# Mutations at the interface of a minibinder and a DUF4382 domain-containing protein

The binder covers a largely nonpolar surface on its target, a DUF4382 domain-containing protein, where several strands lie beside a helix and adjoining loops. The binder is a helical protein of 70 residues. All structures and binding changes described here come from computation, and none is measured.

Target sequence: MRGIPIFTRFGARLAPLAIVALAVLSGGCASQDPAGIRIAVGADGTGTMTVAALTAPAIASIGPKASKDVVWTDGVQLTITVGDFKSLDDVSFEDLVVDAADFAADGGTVRVVIPRGPDARWYHALHVSAKARKTMAKALARTIKKVELNENLTIAVEITGAAVAANLVQTVPGVSVTSKRGVATIVIPMEVLEQSGAPMVLAINWERPGRAASRP

Starting binder sequence: MIEEITEIVENAGSEGAYERLLRAILEFAEVYGDQFAKVVLALLIMRAKEEGSEEQTRAAEWALEQIEAR

Predicted structure:
Amino acid sequence: MRGIPIFTRFGARLAPLAIVALAVLSGGCASQDPAGIRIAVGADGTGTMTVAALTAPAIASIGPKASKDVVWTDGVQLTITVGDFKSLDDVSFEDLVVDAADFAADGGTVRVVIPRGPDARWYHALHVSAKARKTMAKALARTIKKVELNENLTIAVEITGAAVAANLVQTVPGVSVTSKRGVATIVIPMEVLEQSGAPMVLAINWERPGRAASRP
Amino acid sequence: MIEEITEIVENAGSEGAYERLLRAILEFAEVYGDQFAKVVLALLIMRAKEEGSEEQTRAAEWALEQIEAR
Repeated sequence: MRGIPIFTRFGARLAPLAIVALAVLSGGCASQDPAGIRIAVGADGTGTMTVAALTAPAIASIGPKASKDVVWTDGVQLTITVGDFKSLDDVSFEDLVVDAADFAADGGTVRVVIPRGPDARWYHALHVSAKARKTMAKALARTIKKVELNENLTIAVEITGAAVAANLVQTVPGVSVTSKRGVATIVIPMEVLEQSGAPMVLAINWERPGRAASRP
Repeated sequence: MIEEITEIVENAGSEGAYERLLRAILEFAEVYGDQFAKVVLALLIMRAKEEGSEEQTRAAEWALEQIEAR
């Protein structure tokens, strides 16, 4: 259930995968990052947080779920950790946090606070330095003809069944934000994450059209 | 998702394994993108070769070809 959600109940919870695919199309970015974070939340405020990273053998738990690892030769490892949450207020990964004080079933505002710079513990816990990425790319090149790991990191927030509009509170050069069909996506160049600066705040405003009743 | 993909590759000889593998990796790609899907398959190929399993290697290589052809 790492790529996200435990499959046994996935169909019943509206496969979030279709919504993620739409968000990816909006970016035109084939950004296949060495790490990525996904938060998927339903109307009742429950959901999952997924952290995926190459060369990150242990990512701090964000919930009670066990990490799923693929152990490989040459020390190359892909780790996907999925944590369930019962409230967005409980969502964090190191110093990356979510402020969901205005979250409600039919609409609201969610803010993701994304520290950057040398002291950004969430970023450094992913172990995706330029050196690590080069090592990974060399190991994979024996099997994948062209391996180019991105110099970006993507954070996606899916609010199931909602329309979203997202933006950075303060614009940061090089950082892009898209929002489409219930998914807000921020793509951050790793050089931005590695340079000192104020934390980025991704503000997500959302609502569910035709609300309350399960109406198409 | 990786656990499911890994289990399908480990049982590459079972009936319908290739179709299940392709479905699972395409679902993974919708969540994480094609490049992460290629990385997963490449790592499974490397592991299968280290373990000496031609059957697992063929299945993972076939799936990688499907993703690369898209």

Helix 3 of the binder supplies most of the initial interface, with Phe36 and Leu43 against the target's strands and Ala42 and Ile45 against target Thr143. Binder Ile2, Phe28 and Tyr32 gather around target Ile80. Each round mutates the working design, meaning the best binder so far.

## Helix 3 and the end of helix 2

Round 1 combines Y32F and M46E. Binder Tyr32 rests on target Thr50 and Ile80, while Met46 grazes a patch including target Thr73, Arg142 and Thr143. With both mutations, the modelled binder appears to bind about as tightly, and the starting design stays. The pose shifts and Phe32 holds no steady contact, but Glu46 meets target Thr73, forms a salt bridge with Arg142 and hydrogen-bonds to Thr143. A gain and a loss may cancel.

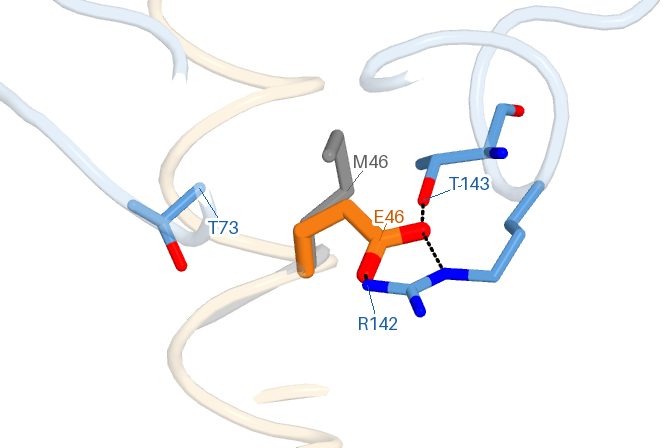
M46E near target Thr73, Arg142 and Thr143, with the old binder laid onto the new pose, the old side chain gray, the new one orange and target residues blue. These views use one predicted model apiece and draw its polar contacts as dashes; the text goes by what most predictions agree on, which may be fewer bonds.

Round 2 makes D34T and L43I in helix 3, where Asp34 brushes target Gln32 and Leu43 sits on target Val76. It would seem that the pair leaves predicted affinity about where it was, so neither is kept. In a shifted pose, Ile43 spans target Val71, Trp72, Thr73 and Val76, and Thr34 has no lasting partner. The broader packing brings no evident benefit in this pairing.

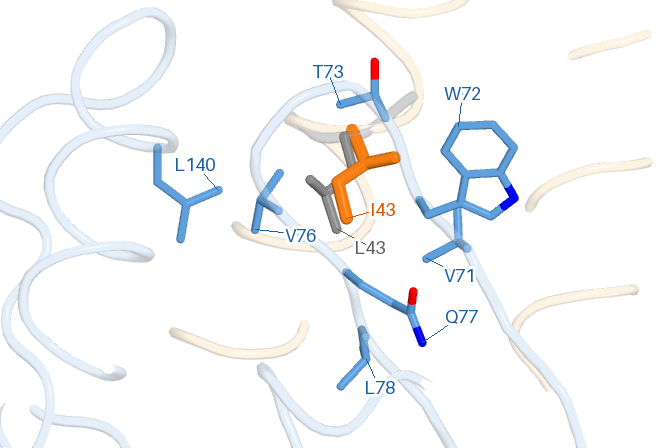
L43I among target Val71, Trp72, Thr73 and Val76.

## Around target Thr143 and Ile144

Round 3 introduces I45Q and R47A. Binder Ile45 leans on target Thr143, and Arg47 skims target Val71 and Trp72. Computed affinity after these mutations stands below that of the working design, and they are dropped. The variant has no reliable placement on the target. Losing nonpolar packing at position 45 is a plausible cause, though removing the arginine could also contribute.

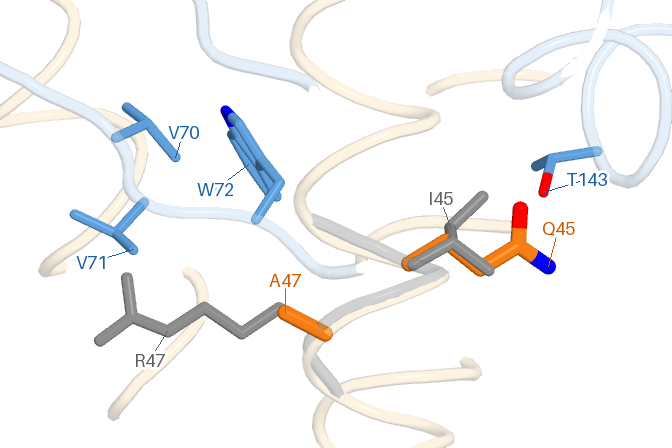
I45Q and R47A laid onto the earlier pose, near target Val71, Trp72 and Thr143.

Round 4 pairs K38E with A42K. Binder Lys38 lightly touches target Ile144, and Ala42 nestles against target Thr143 and Ile144. Predicted affinity for this variant goes down, and it is set aside. Its binding geometry is uncertain. A long, charged lysine probably fits poorly in the space of a methyl group, but the charge reversal at position 38 is not tested separately.

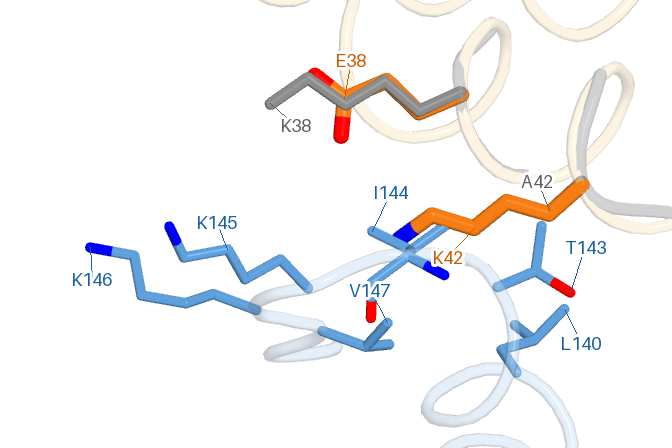
K38E and A42K laid onto the earlier pose, beside target Thr143, Ile144 and Lys145.

## The nonpolar face of helix 3

Round 5 tests M1A, at the binder's N-terminus with no steady target contact, and L43V, which shortens the leucine on target Val76. Following these mutations, the binder is expected to bind about as strongly as before, and neither is retained. As the pose adjusts, Val43 meets target Val71 and binder Phe36 reaches target Ile80. Repacking may compensate for the smaller side chain.

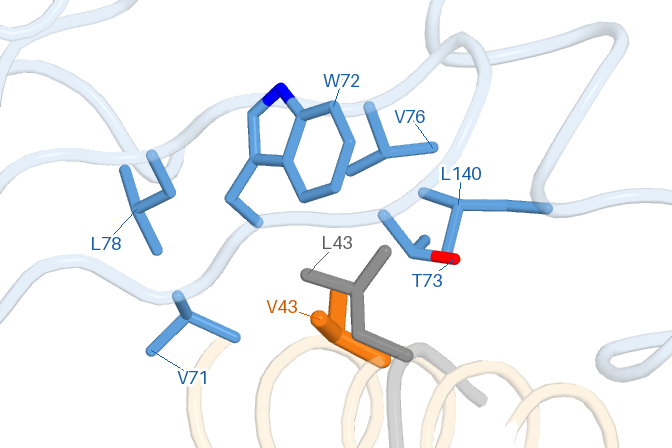
L43V near target Val71, Val76 and Leu78.

Round 6 makes F36N and A42Y. Binder Phe36 lies among target Pro34, Ala35, Ala52 and Leu78, and Ala42 adjoins target Thr143 and Ile144. Set against the working design, the variant is predicted to bind more weakly and is discarded. No dependable pose emerges. Asparagine likely covers the nonpolar patch poorly, tyrosine may crowd its neighbours, and either could account for the loss.

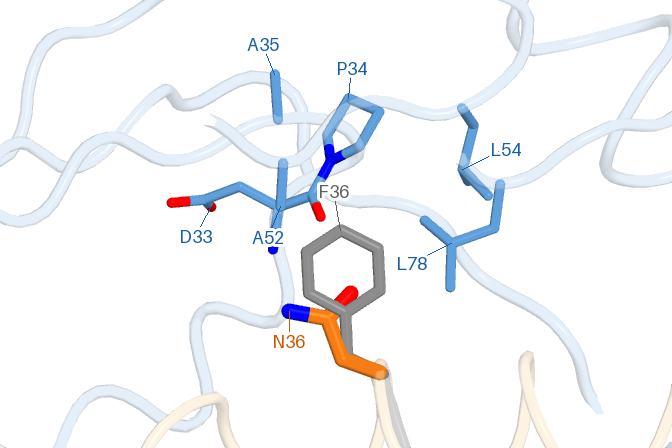
F36N laid onto the earlier pose, among target Pro34, Ala35, Ala52 and Leu78.

Round 7 applies A42T and L43P to the alanine facing target Thr143 and Ile144 and the leucine facing target Val76. With this pair, the modelled binder appears to bind less tightly, so the working design stands. The new contacts cannot be assigned with confidence. Proline lacks the backbone amide hydrogen that a helix relies on and probably distorts helix 3, obscuring any effect of threonine.

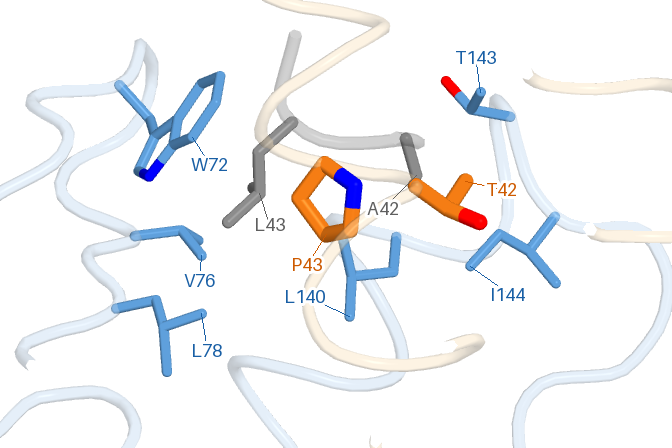
A42T and L43P laid onto the earlier pose, near target Val76, Thr143 and Ile144.

Round 8 combines E27I, at a helix 2 position without a regular target partner, and V39I, at a valine that grazes target Leu54 and Leu140. These would seem to leave computed affinity roughly unchanged, and they are not adopted. The pose moves, and Ile39 engages target Pro34, Leu140 and Leu149 while binder Gln35 leaves target Gln32. The extra carbon may simply trade one contact for another.

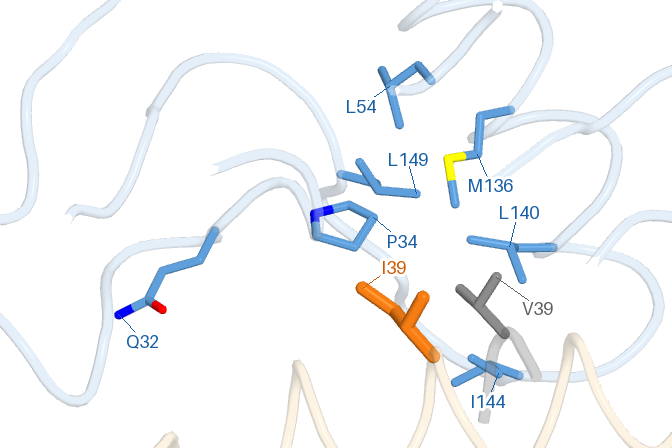
V39I among target Pro34, Leu54, Leu140 and Leu149.

## The middle and far end of helix 3

Round 9 joins A42Y with E50H. Binder Ala42 fits against target Thr143 and Ile144, whereas Glu50 only just reaches target Thr73. Predicted affinity after the change stands below that of the working design, which is retained. The complex has no well-defined arrangement. A second loss involving Tyr42 is consistent with crowding, although a partner mutation again complicates the reading.

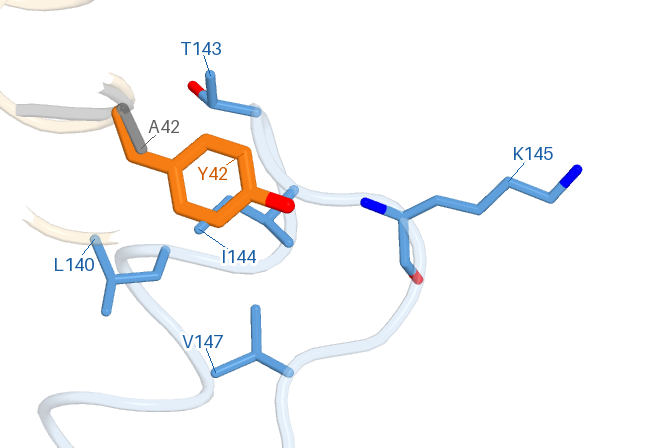
A42Y laid onto the earlier pose, beside target Leu140, Thr143 and Ile144.

Round 10 introduces E30D and E50W. Binder Glu30, in helix 2, has no stable target contact, and Glu50 brushes target Thr73. Predicted affinity for the variant falls, and both mutations are dropped. There is no trustworthy pose, so contacts cannot explain the result. Both substitutions at position 50 accompany losses, which tentatively suggests that a ring suits it less well than glutamate.

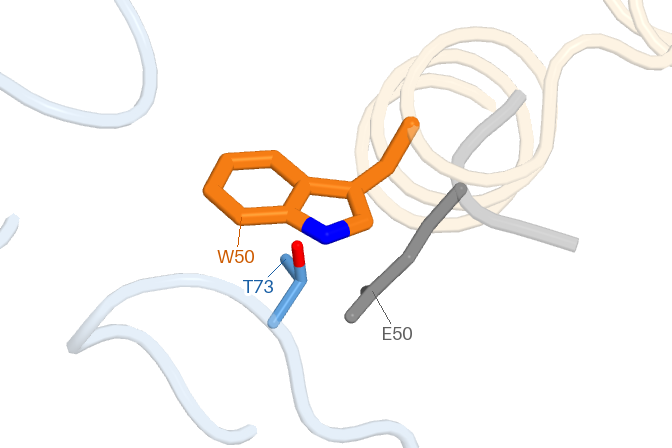
E50W beside target Thr73.

Round 11 makes L43I and M46E. Binder Leu43 rests on target Val76, and Met46 loosely borders target Thr73, Arg142, Thr143 and their neighbours. Following these mutations, the binder is predicted to bind more strongly, and the variant becomes the working design. Ile43 covers target Val71, Trp72, Thr73 and Val76. Glu46 lies against target Thr73, with a salt bridge to Arg142 and a hydrogen bond to Thr143. The pose shifts, and binder Tyr32 loses target Thr50.

Isoleucine, which branches close to the backbone, seems to fit the strand surface, while the carboxylate complements the positive arginine. Neither mutation improves the prediction in its earlier pairing, so small benefits may add up here, or Y32F and D34T may mask them in rounds 1 and 2.

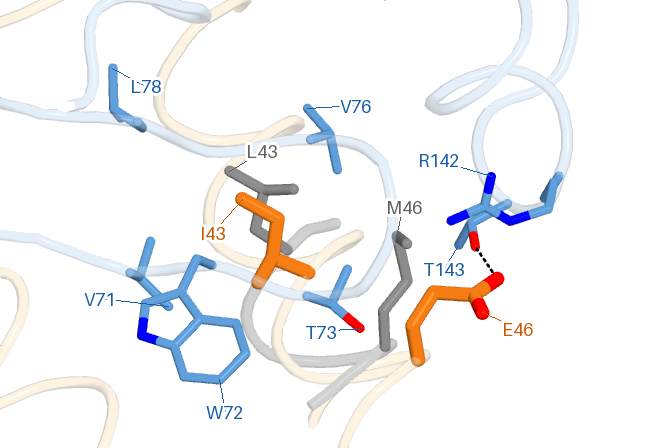
L43I and M46E with target Val71, Trp72, Thr73, Val76, Arg142 and Thr143.

## The start of helix 3 and its surroundings

Round 12 tests T6M and Q35F. Binder Thr6, in helix 1, skims target Val71, and Gln35 now lies against target Ser31 and Gln32. Compared with the working design, the variant is predicted to bind far more tightly, and both mutations are carried forward. In the shifted pose, Met6 still only skims Val71, whereas Phe35 contacts target Gln32, Leu54 and Leu149. Burying an aromatic ring against these leucines is a likely source of the gain, but no variant separates it from T6M.

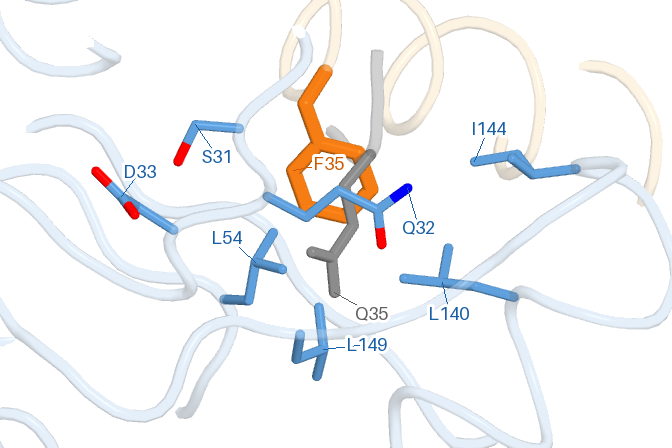
Q35F among target Gln32, Leu54 and Leu149.

Round 13 pairs Y32I with D34W. Binder Tyr32 sits on target Ile80, and Asp34 now has no steady partner. With these mutations, the modelled binder appears to bind about as tightly, and the working design stays. The pose changes, with Ile32 reaching target Thr50, Ala52 and Ile80 and Trp34 finding no lasting contact. An aliphatic side chain can apparently stand in for the ring at position 32.

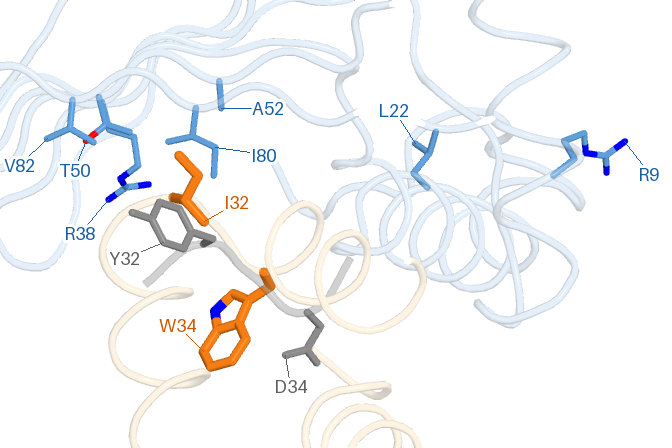
Y32I and D34W with target residues including Thr50, Ala52 and Ile80.

Round 14 introduces V40T and A42G. Binder Val40 grazes target Leu78, and Ala42 abuts target Thr143 and Ile144. It would seem that the pair leaves expected affinity near where it was, and it is not kept. Thr40 brushes target Val71 and Leu78, and Gly42 scarcely reaches Thr143. Binder Phe36 loses target Pro34, Glu46 exchanges its hydrogen bond for packing against target Arg142 and Thr143, and Ile2 gains a backbone hydrogen bond to target Asp69. These changes may balance, with glycine tolerated because it adds no bulk.

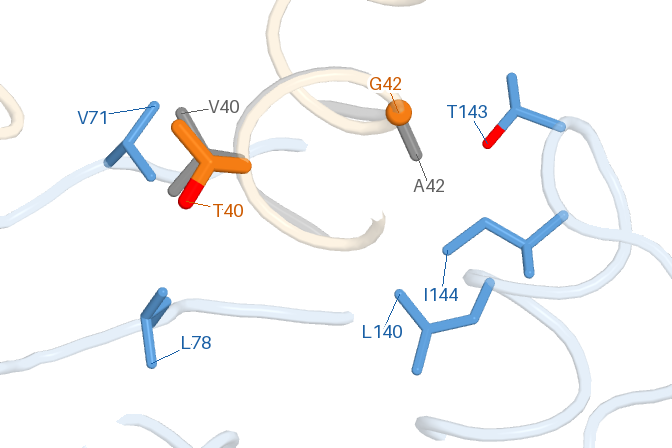
V40T and A42G near target Val71, Leu78, Thr143 and Ile144.

Round 15 makes D34L and L44Y. Binder Asp34 lacks a steady contact, and Leu44 lightly touches target Val71. Computed affinity after these mutations stands below that of the working design, so they are discarded. In an altered pose, Tyr44 presses on Val71, Leu34 grazes target Val24 and Leu25, and binder Val31 meets target Phe10. The added contacts do not explain the loss, though the larger tyrosine might disturb the seating of helix 3.

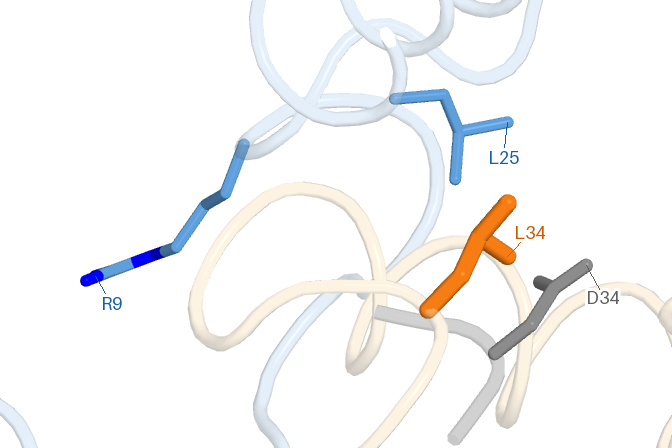
D34L near target Arg9 and Leu25.

## The flanking helices

Round 16 combines F28T and R47H. Binder Phe28, in helix 2, rests on target Ile80, and Arg47 skims target Val71, Trp72 and Thr73. Predicted affinity for this variant drops sharply, and it is rejected. The pose shifts, neither new residue holds a target contact, and binder Glu46 loses its hydrogen bond to target Thr143. Threonine is probably too short to cover Ile80, but Arg47 may matter too, since both rounds that replace it fare worse.

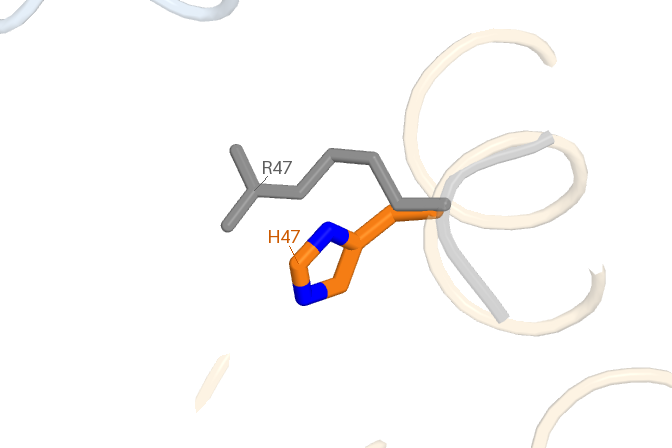
R47H with the old binder laid onto the new pose and no target residue close enough to be drawn.

Round 17 applies E27K and D34N to two acidic binder residues without stable target contacts. Following these mutations, the binder is expected to bind about as strongly as before, and the working design is unchanged. Neither Lys27 nor Asn34 engages the target steadily, which may be why their charge makes little difference.

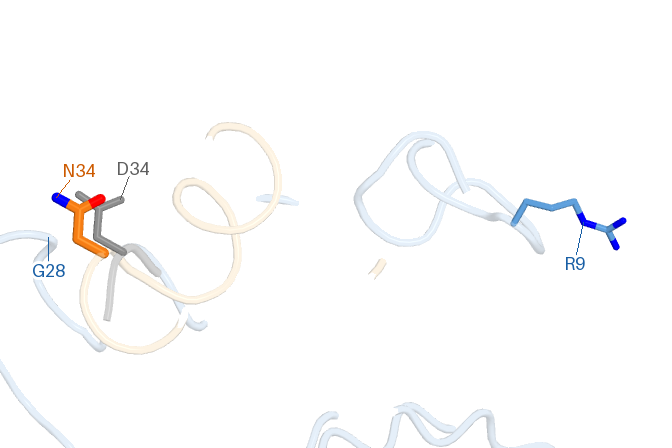
D34N with target Arg9 and Gly28.

Round 18 tests L22I and L64I. Binder Leu22, in helix 2, has no regular target partner, while Leu64, in helix 4, leans on target Thr143. Relative to the working design, the variant is predicted to bind more weakly and is dropped. Ile64 only grazes Thr143, which also loses its packing with binder Ile45 and its hydrogen bond with binder Glu46. Altered branching at either position may disturb how the helices support this edge of the interface.

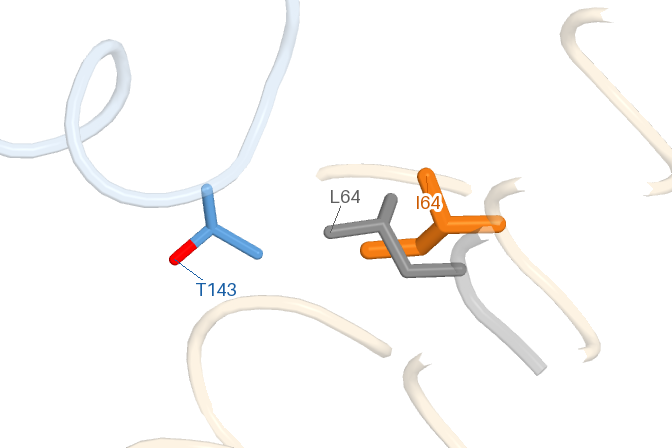
L64I beside target Thr143.

## The whole interface

The best design is the one from round 12. It carries T6M, Q35F, L43I and M46E, has a confidently modelled interface, and is predicted to bind far more tightly than the start.

Final binder sequence: MIEEIMEIVENAGSEGAYERLLRAILEFAEVYGDFFAKVVLAILIERAKEEGSEEQTRAAEWALEQIEAR

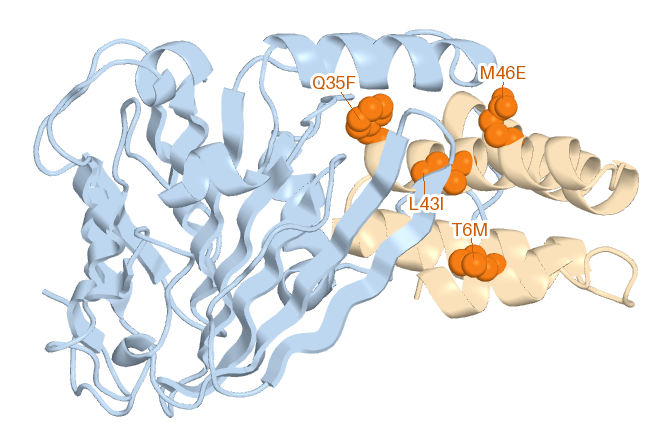
The final complex, with the target pale blue, the binder pale orange and side chains that differ from the start shown as orange spheres.

The predictions favor a nonpolar face on binder helix 3. Aromatic Phe35 and Phe36 flank target Leu54, with the former reaching Leu149 and the latter Pro34, Ala52 and Leu78. Branched Val39 meets target Leu54, Leu78 and Leu140, and Ile43 covers target Val71 to Thr73 and Val76. A small residue, alanine or glycine, suits binder position 42 beside target Thr143, and glutamate at 46 complements target Arg142. Both gains come from paired mutations, so individual contributions remain inferred.

Around this face, the predictions favor keeping binder Phe28 on target Ile80, Ile45 and Leu64 on target Thr143, and possibly Arg47. Binder positions 27, 32 and 34 appear more permissive. The changes to avoid, each seen only alongside another mutation, are bulk at position 42, rings at 44 or 50, proline within helix 3, and polar replacements for Phe28, Phe36 or Ile45.